Student: The target is the biotin carboxyl carrier protein of acetyl-CoA carboxylase, from Bacillota.

Its sequence: MKKYNITVNGSLYEVEVEELGGVESSAAPAAAAAPKAAPKAKSAAPKPSGQAGAVNAPMPGTILSVDVKAGDSVKAGDTLCILEAMKMENEIVAPVDATVKGVHVNKGDTVANGDLLITLE

The starting minibinder: SPEGRYRAMLAYHRKMLGPLQTNLGIYQRVAAAGKISKKLEGAVERLLKNARILREMAREKMETPEMQKVHGKAKIVVRDLEALLAEVRAN

Backbone model:
């Protein structure tokens, strides 16, 4: 597996991609090219569910509320927590439908840019 | 210092822009999937309010290409959120 850091609209995401060619996993879906495909180790890797994953703080701030618990089902757009940064309340929302795997912050916590808030699966 | 304040201000505006664009994209996909609700309407309204604040703050500081770019992007986010809000309210 290869991991890439992808910045989307100023938010950094770490993604894992299934490696079929060793040279480039065209960021898009169709890595149908490189014959340099790594030999499949023997693991039948389970597919990641919808690319849900780490939800990180997009900026430093204070957690005003945490609206989910581990085991909860969330839908895209659902508020996971609220981060106060300077003058504004920033809603941190689920990017996809997912199950909350873990919650790593509590109300009142101070976080830095990039700190892990919530894990989805 | 005045230089330090400018750099902090620029960094602040850039950091605010990313979450606005990210949430806008998420809310647009939710609406396109037909999952419109009062919860979505409220979320879009709150995001639009924040986007308008950023646009106004960036407009006041358009002395540099960096802030001009932030202002232009904030304008686009505001326009797209206004359109999304109208769509959500119509359904």
């Amino acid at each position: 597996m290869k991991k890439y850091n992808i910045t989307v609209n100023g938010s950094l995401y770490e993604v894992e991609v299934e490696e079929l060619g060793g040279v480039e996993s065209s960021a898009a879906p169709a890595a149908a090219a490189a014959p340099k495909a790594a030999p499949k180790a023997k693991s039948a890797a389970p597919k990641p569910s919808g690319q849900a994953g780490a939800v990180n703080a997009p900026m430093p701030g204070t957690i005003l509320s945490v609206d989910v618990k581990a085991g909860d089902s969330v839908k895209a757009g659902d508020t996971l927590c609220i981060l106060e940064a300077m003058k504004m309340e920033n809603e941190i929302v689920a990017p996809v439908d997912a199950t909350v795997k873990g919650v790593h912050v509590n109300k009142g916590d101070t976080v830095a840019n990039g700190d892990l808030l919530i894990t989805l699966e | 210092s005045p230089e330090g304040r400018y750099r902090a201000m620029l960094a602040y505006h850039r950091k605010m822009l990313g979450p606005l664009q990210t949430n806008l994209g998420i809310y647009q996909r939710v609406a396109a999937a037909g999952k419109i609700s009062k919860k979505l309407e409220g979320a879009v309204e709150r995001l639009l309010k924040n986007a308008r604040i950023l646009r106004e703050m960036a407009r006041e500081k358009m002395e540099t290409p960096e802030m001009q770019k932030v202002h232009g992007k904030a304008k686009i986010v505001v326009r797209d959120l206004e359109a999304l809000l109208a769509e959500v309210r119509a359904n």

All structures and outcomes here come from computation, not experiment.

The first trial puts methionine in place of the binder's Tyr12, which lies in helix 1 against the target's Met86. How does it fare?

Tutor: It ranks better and becomes the parent, the design on which further swaps are made. Met12 keeps the Met86 contact, and the binder's Met16 now reaches that residue too. A flexible, nonpolar chain probably fits around Met86 more easily than a rigid ring.

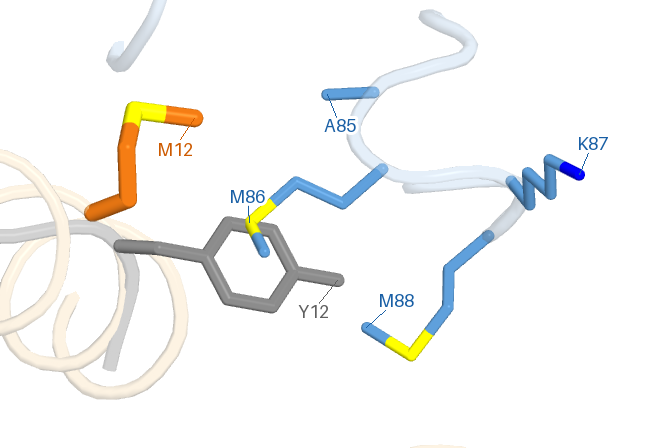
Methionine (new, orange) in place of Tyr12 (old, gray), with target residues including Met86 and Met88 in blue. Each close-up shows one of several predicted models, with close polar atoms joined by dashes; only those that persist from model to model count as bonds in the text.

Student: Further along helix 1, Tyr27 rests on the target's Gly77 and Val93. What about glycine in its place?

Tutor: That ranks far worse, and no reliable binding pose emerges. Glycine removes the ring and can loosen a helix, either of which could explain the drop.

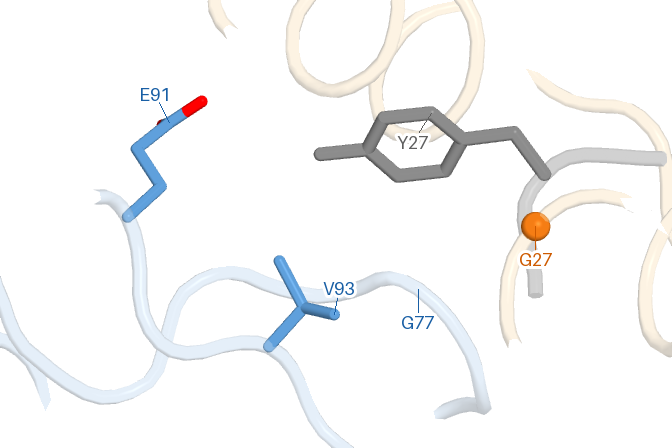
Glycine in place of Tyr27, with the target's Gly77, Glu91 and Val93.

Student: And valine in place of the parent's Met12, which touches the target's Met86?

Tutor: It ranks worse, so methionine stays. Valine still meets Met86 and also touches the target's Val8. Being short and branched near the backbone, it may adapt less well to Met86 and suit the helix less.

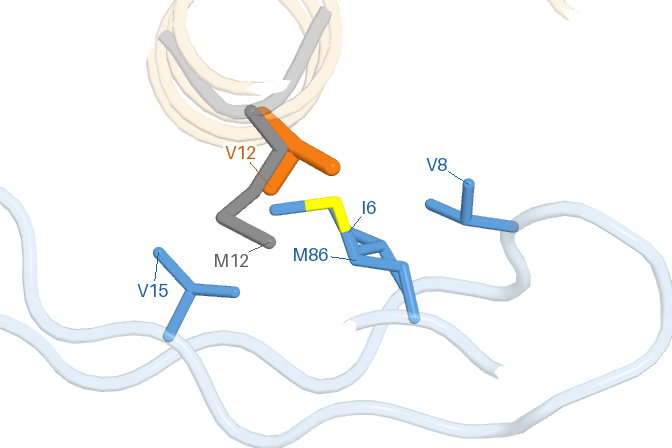
Valine in place of Met12, with the parent laid onto the new pose and the target's Val8 and Met86 shown.

Student: Ile26 in helix 1 sits against the target's Val93 and Pro95. What does asparagine do in its place?

Tutor: The design ranks far worse and cannot be placed on the target with confidence. Valine and proline offer a nonpolar surface, which a small polar amide probably covers poorly.

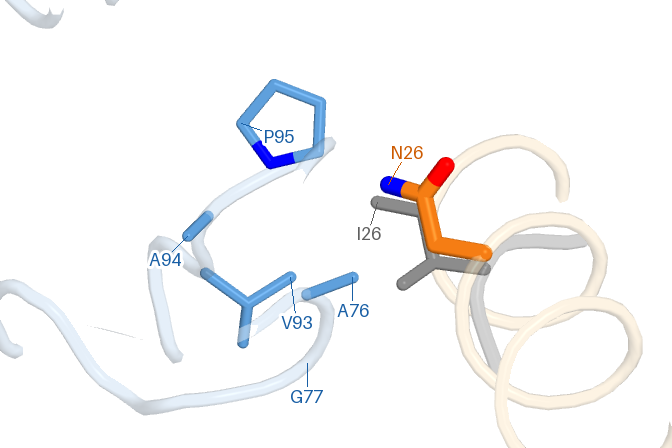
Asparagine in place of Ile26, with the target's Val93, Ala94 and Pro95.

Student: How about arginine in place of Ile26, facing that same pair?

Tutor: This also ranks far worse, with the pose again uncertain, so the parent keeps isoleucine. Since both a short polar chain and a long charged one do badly, the site seems to need compact hydrophobic bulk.

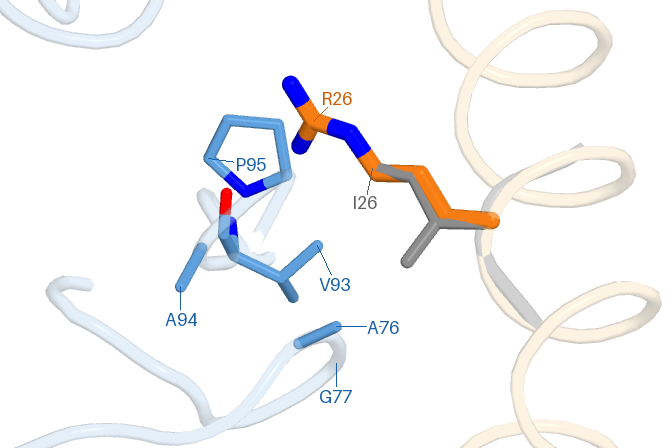
Arginine in place of Ile26, laid onto the parent's pose, with the target's Val93 and Pro95.

Student: In helix 2, Lys39 forms a salt bridge with the target's Asp78. What happens with arginine in its place?

Tutor: The ranking is about the same, and lysine stays. Arginine makes the same bridge, so its broader charged group apparently adds little.

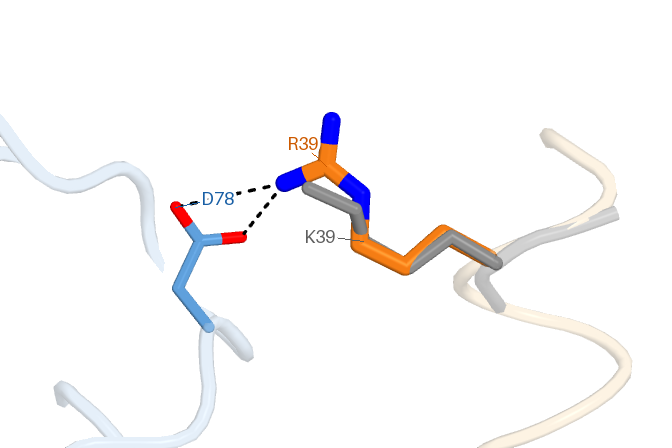
Arginine in place of Lys39, with the target's Asp78.

Student: Leu54, also in helix 2, has no consistent contact with the target. How does phenylalanine do in its place?

Tutor: It ranks better and joins Met12 in the parent. Phe54 packs against the target's Met88. The larger side chain probably spans a gap that leucine leaves open, and aromatic rings pair well with methionine. In helix 1, Met12 also gains the target's Met59 and Pro60, while His13 gains its Met86, so some of the benefit may be indirect.

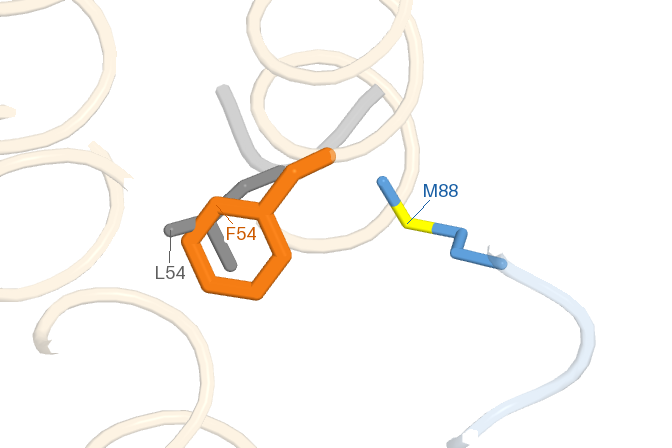
Phenylalanine in place of Leu54, with the target's Met88.

Student: Val30 in helix 1 touches Ala76 in a target loop. What comes of isoleucine in its place?

Tutor: It ranks about level with the parent and is not kept. Isoleucine still touches Ala76, but the binder's Tyr27 loses the target's Gly77, and the binder's Lys35 loses its salt bridge to Asp97. The extra carbon seems to bring no net gain.

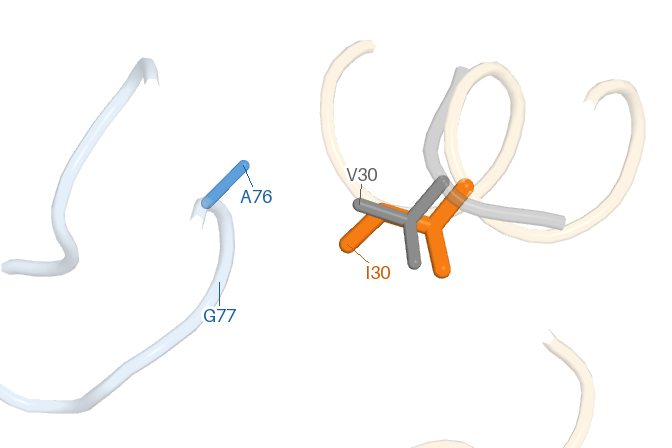
Isoleucine in place of Val30, with the target's Ala76 and Gly77.

Student: Pro19 lies within helix 1, against the target's Pro58 and Met59. What about histidine in its place?

Tutor: This trial ranks better, and His19 is carried forward. It keeps both contacts, reaches the target's Asn90 and hydrogen-bonds to the backbone of Glu91 in the same strand. The binder's Met16 gains the target's Ala85 and Asn90, Phe54 trades Met88 for Met86, and the binder's Asn23 loses a contact with Val93. A larger ring probably fills the space between the target's loop and strand, and removing proline may also relax the helix.

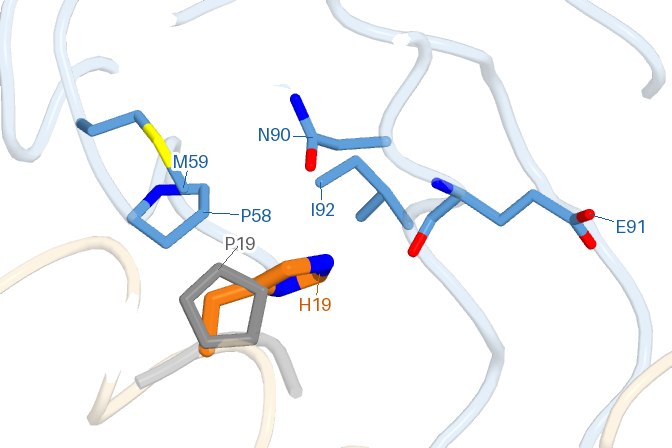
Histidine in place of Pro19, with the target's Pro58, Met59, Asn90 and Glu91.

Student: What if phenylalanine goes in place of Tyr27, over the target's Gly77 and Val93?

Tutor: The ranking hardly moves, and tyrosine remains. Phenylalanine preserves both contacts, which suggests that the ring does the work and the hydroxyl is dispensable.

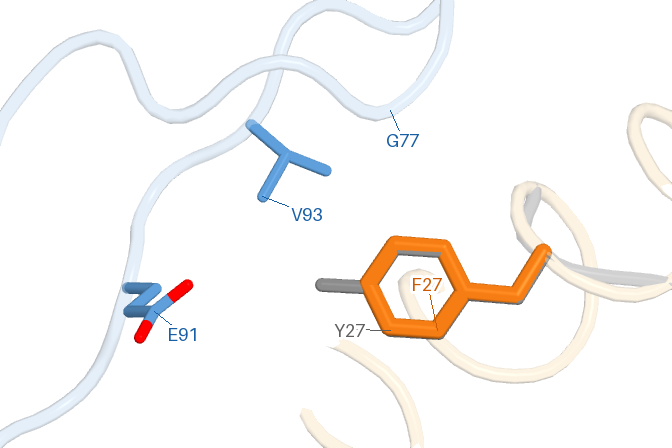
Phenylalanine in place of Tyr27, with the target's Gly77, Glu91 and Val93.

Student: Asn50 in helix 2 touches the target's Met88 and hydrogen-bonds to the backbone of Glu89. How does lysine fare in its place?

Tutor: About the same, so the parent stands. Lysine keeps the backbone bond and lies against Glu89 instead of Met88. That looks like an even exchange, and no salt bridge appears despite the opposite charges.

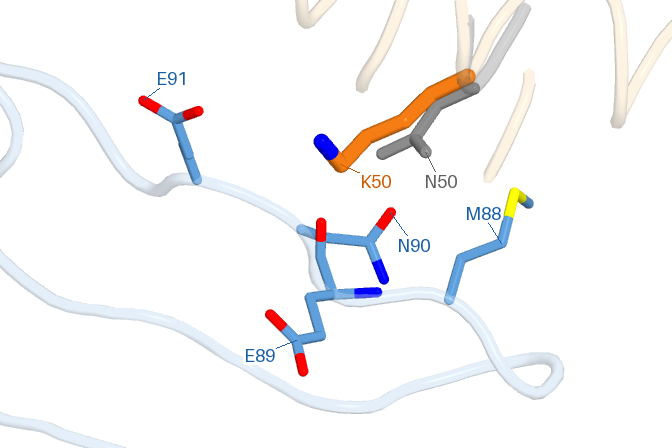
Lysine in place of Asn50, with the target's Met88 through Glu91.

Student: And lysine in place of Val30, next to the target's Ala76?

Tutor: There is no real change in rank, and valine stays. Lysine touches Ala76 and hydrogen-bonds to its backbone, and the binder's Ile26 reaches Ala76 too. However, Ile26 and Tyr27 both lose the target's Val93, and the bridge from the binder's Lys35 to Asp97 disappears. The gains and losses may cancel.

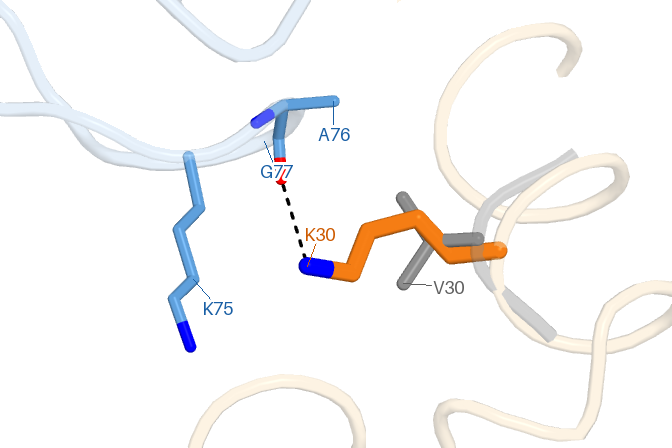
Lysine in place of Val30, with the target's Lys75, Ala76 and Gly77.

Student: What does glutamine do in place of Tyr27, whose ring covers the target's Gly77 and Val93?

Tutor: It ranks far worse and is dropped. The binder takes a different pose, in which Gln27 makes no lasting target contact. Glutamine suits helices well, so the missing ring is the likelier common cause of this result and the glycine one.

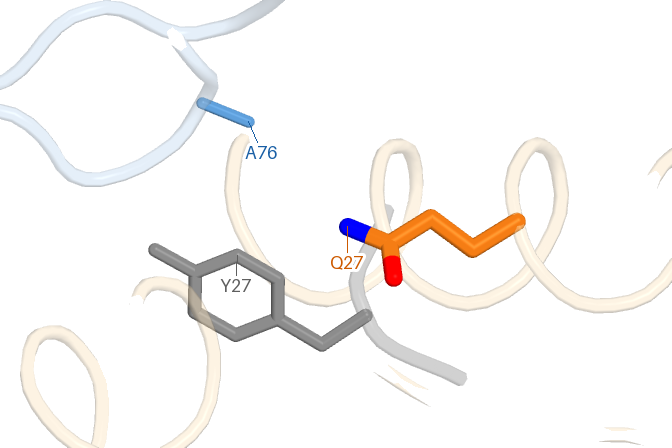
Glutamine in place of Tyr27, with the parent laid onto the new pose and the target's Ala76 shown.

Student: Met16 in helix 1 nestles among the target's Met59, Ala85, Met86, Met88 and Asn90. What about glutamine in its place?

Tutor: It ranks roughly even with the parent, which keeps methionine. Glutamine still lies against those methionines, loses Ala85 and hydrogen-bonds to Asn90. Its similar length probably preserves the packing, while its amide finds a partner that may offset the cost of burial.

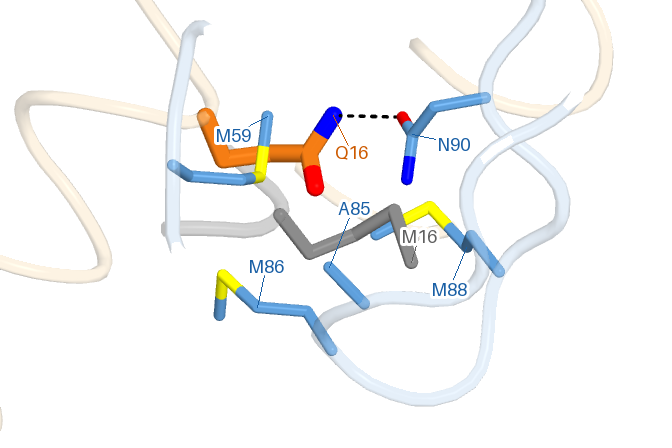
Glutamine in place of Met16, with the target's Met59, Ala85, Met86, Met88 and Asn90.

Student: Lys35, in a binder loop, makes a salt bridge with the target's Asp97. How does arginine do in its place?

Tutor: The rank is essentially unchanged, and lysine is retained. Arginine also pairs with Asp97, so either positive group seems to serve.

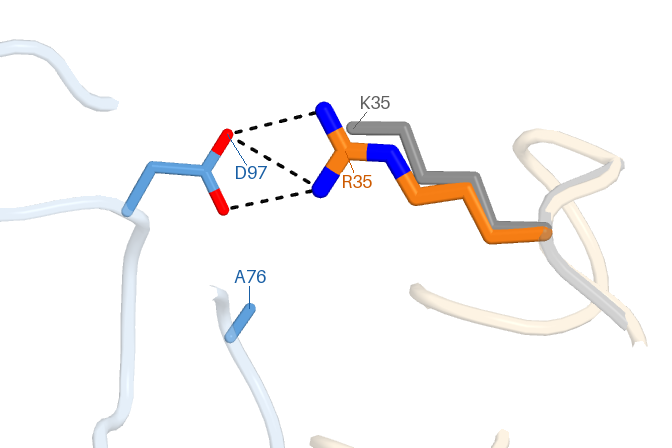
Arginine in place of Lys35, with the parent laid onto the new pose and the target's Ala76 and Asp97 shown.

Student: And serine in place of Lys39, the salt-bridge partner of the target's Asp78?

Tutor: That ranks about the same, leaving the parent as it is. Serine has no regular contact with the target, so the bridge appears to contribute little, as is common for charge pairs exposed to water.

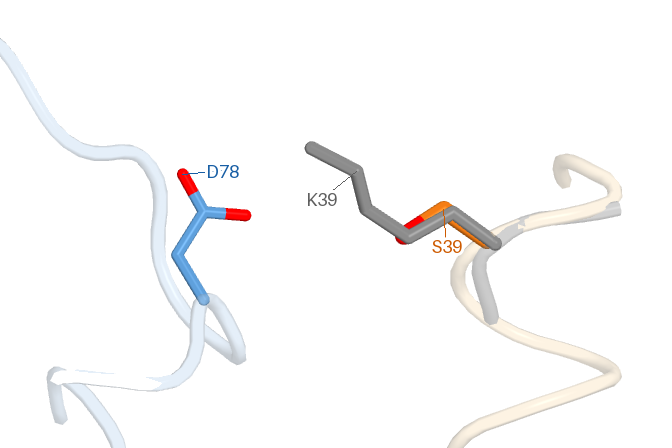
Serine in place of Lys39, with the target's Asp78.

Student: His19 touches the target's Pro58, Met59 and Asn90 and bonds to the Glu91 backbone. What happens with phenylalanine in its place?

Tutor: The two rank about equally, and histidine stays. Phenylalanine packs against all of those residues but lacks the hydrogen bond, and the binder's Met16 loses the target's Ala85. Histidine's advantage over proline may therefore owe more to ring packing or a more regular helix than to that bond.

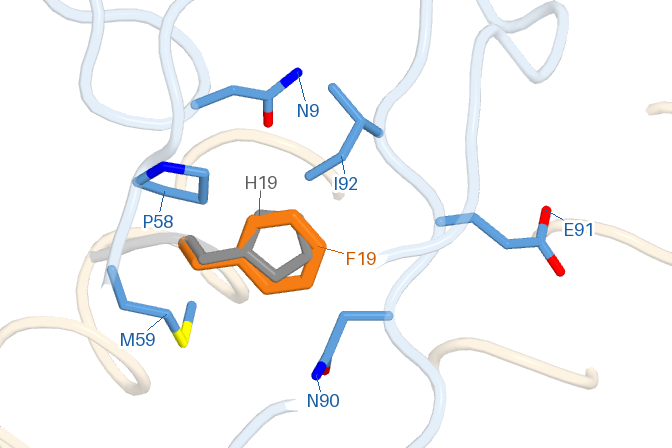
Phenylalanine in place of His19, with the target's Pro58, Met59, Asn90 and Glu91.

Student: Which design comes out best overall?

Tutor: The one with methionine in place of Tyr12, histidine in place of Pro19 and phenylalanine in place of Leu54. It ranks far better than the start, and its interface is predicted with confidence.

Its sequence: SPEGRYRAMLAMHRKMLGHLQTNLGIYQRVAAAGKISKKLEGAVERLLKNARIFREMAREKMETPEMQKVHGKAKIVVRDLEALLAEVRAN

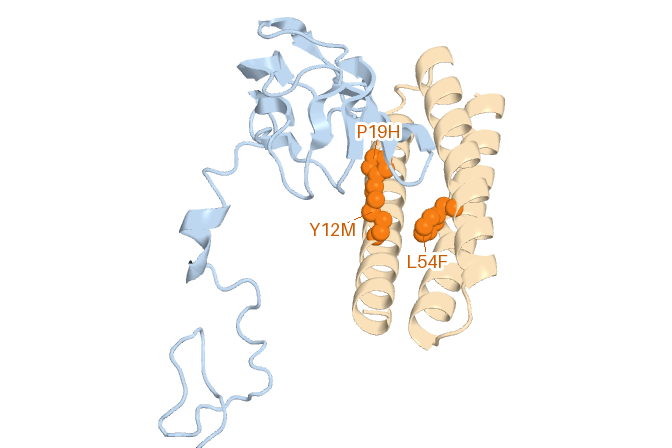
The whole final complex, with the target pale blue, the binder pale orange and the side chains that differ from the start as orange spheres.

Student: So what does this target want from a binder?

Tutor: The predictions favor a hydrophobic anchor on helix 1: isoleucine at 26 against the target's Val93 and Pro95, and tyrosine or phenylalanine at 27 over its Gly77 and Val93. They also favor close packing around the target's Met59, Met86 and Met88. On the binder, that means flexible methionine at 12, methionine or glutamine at 16, and phenylalanine at 54, with a histidine or phenylalanine ring at 19 reaching across to the target's Asn90 and Glu91.

Binder positions 30, 35, 39 and 50 tolerate the swaps tried without gaining from them. The binder's Asn23 and Arg46 engage the target's Glu91, and its Ile53 meets Met88, but no trial tests their importance.

For predicted binding, avoid asparagine or arginine at 26 and glycine or glutamine at 27 above all, and prefer methionine to valine or tyrosine at 12.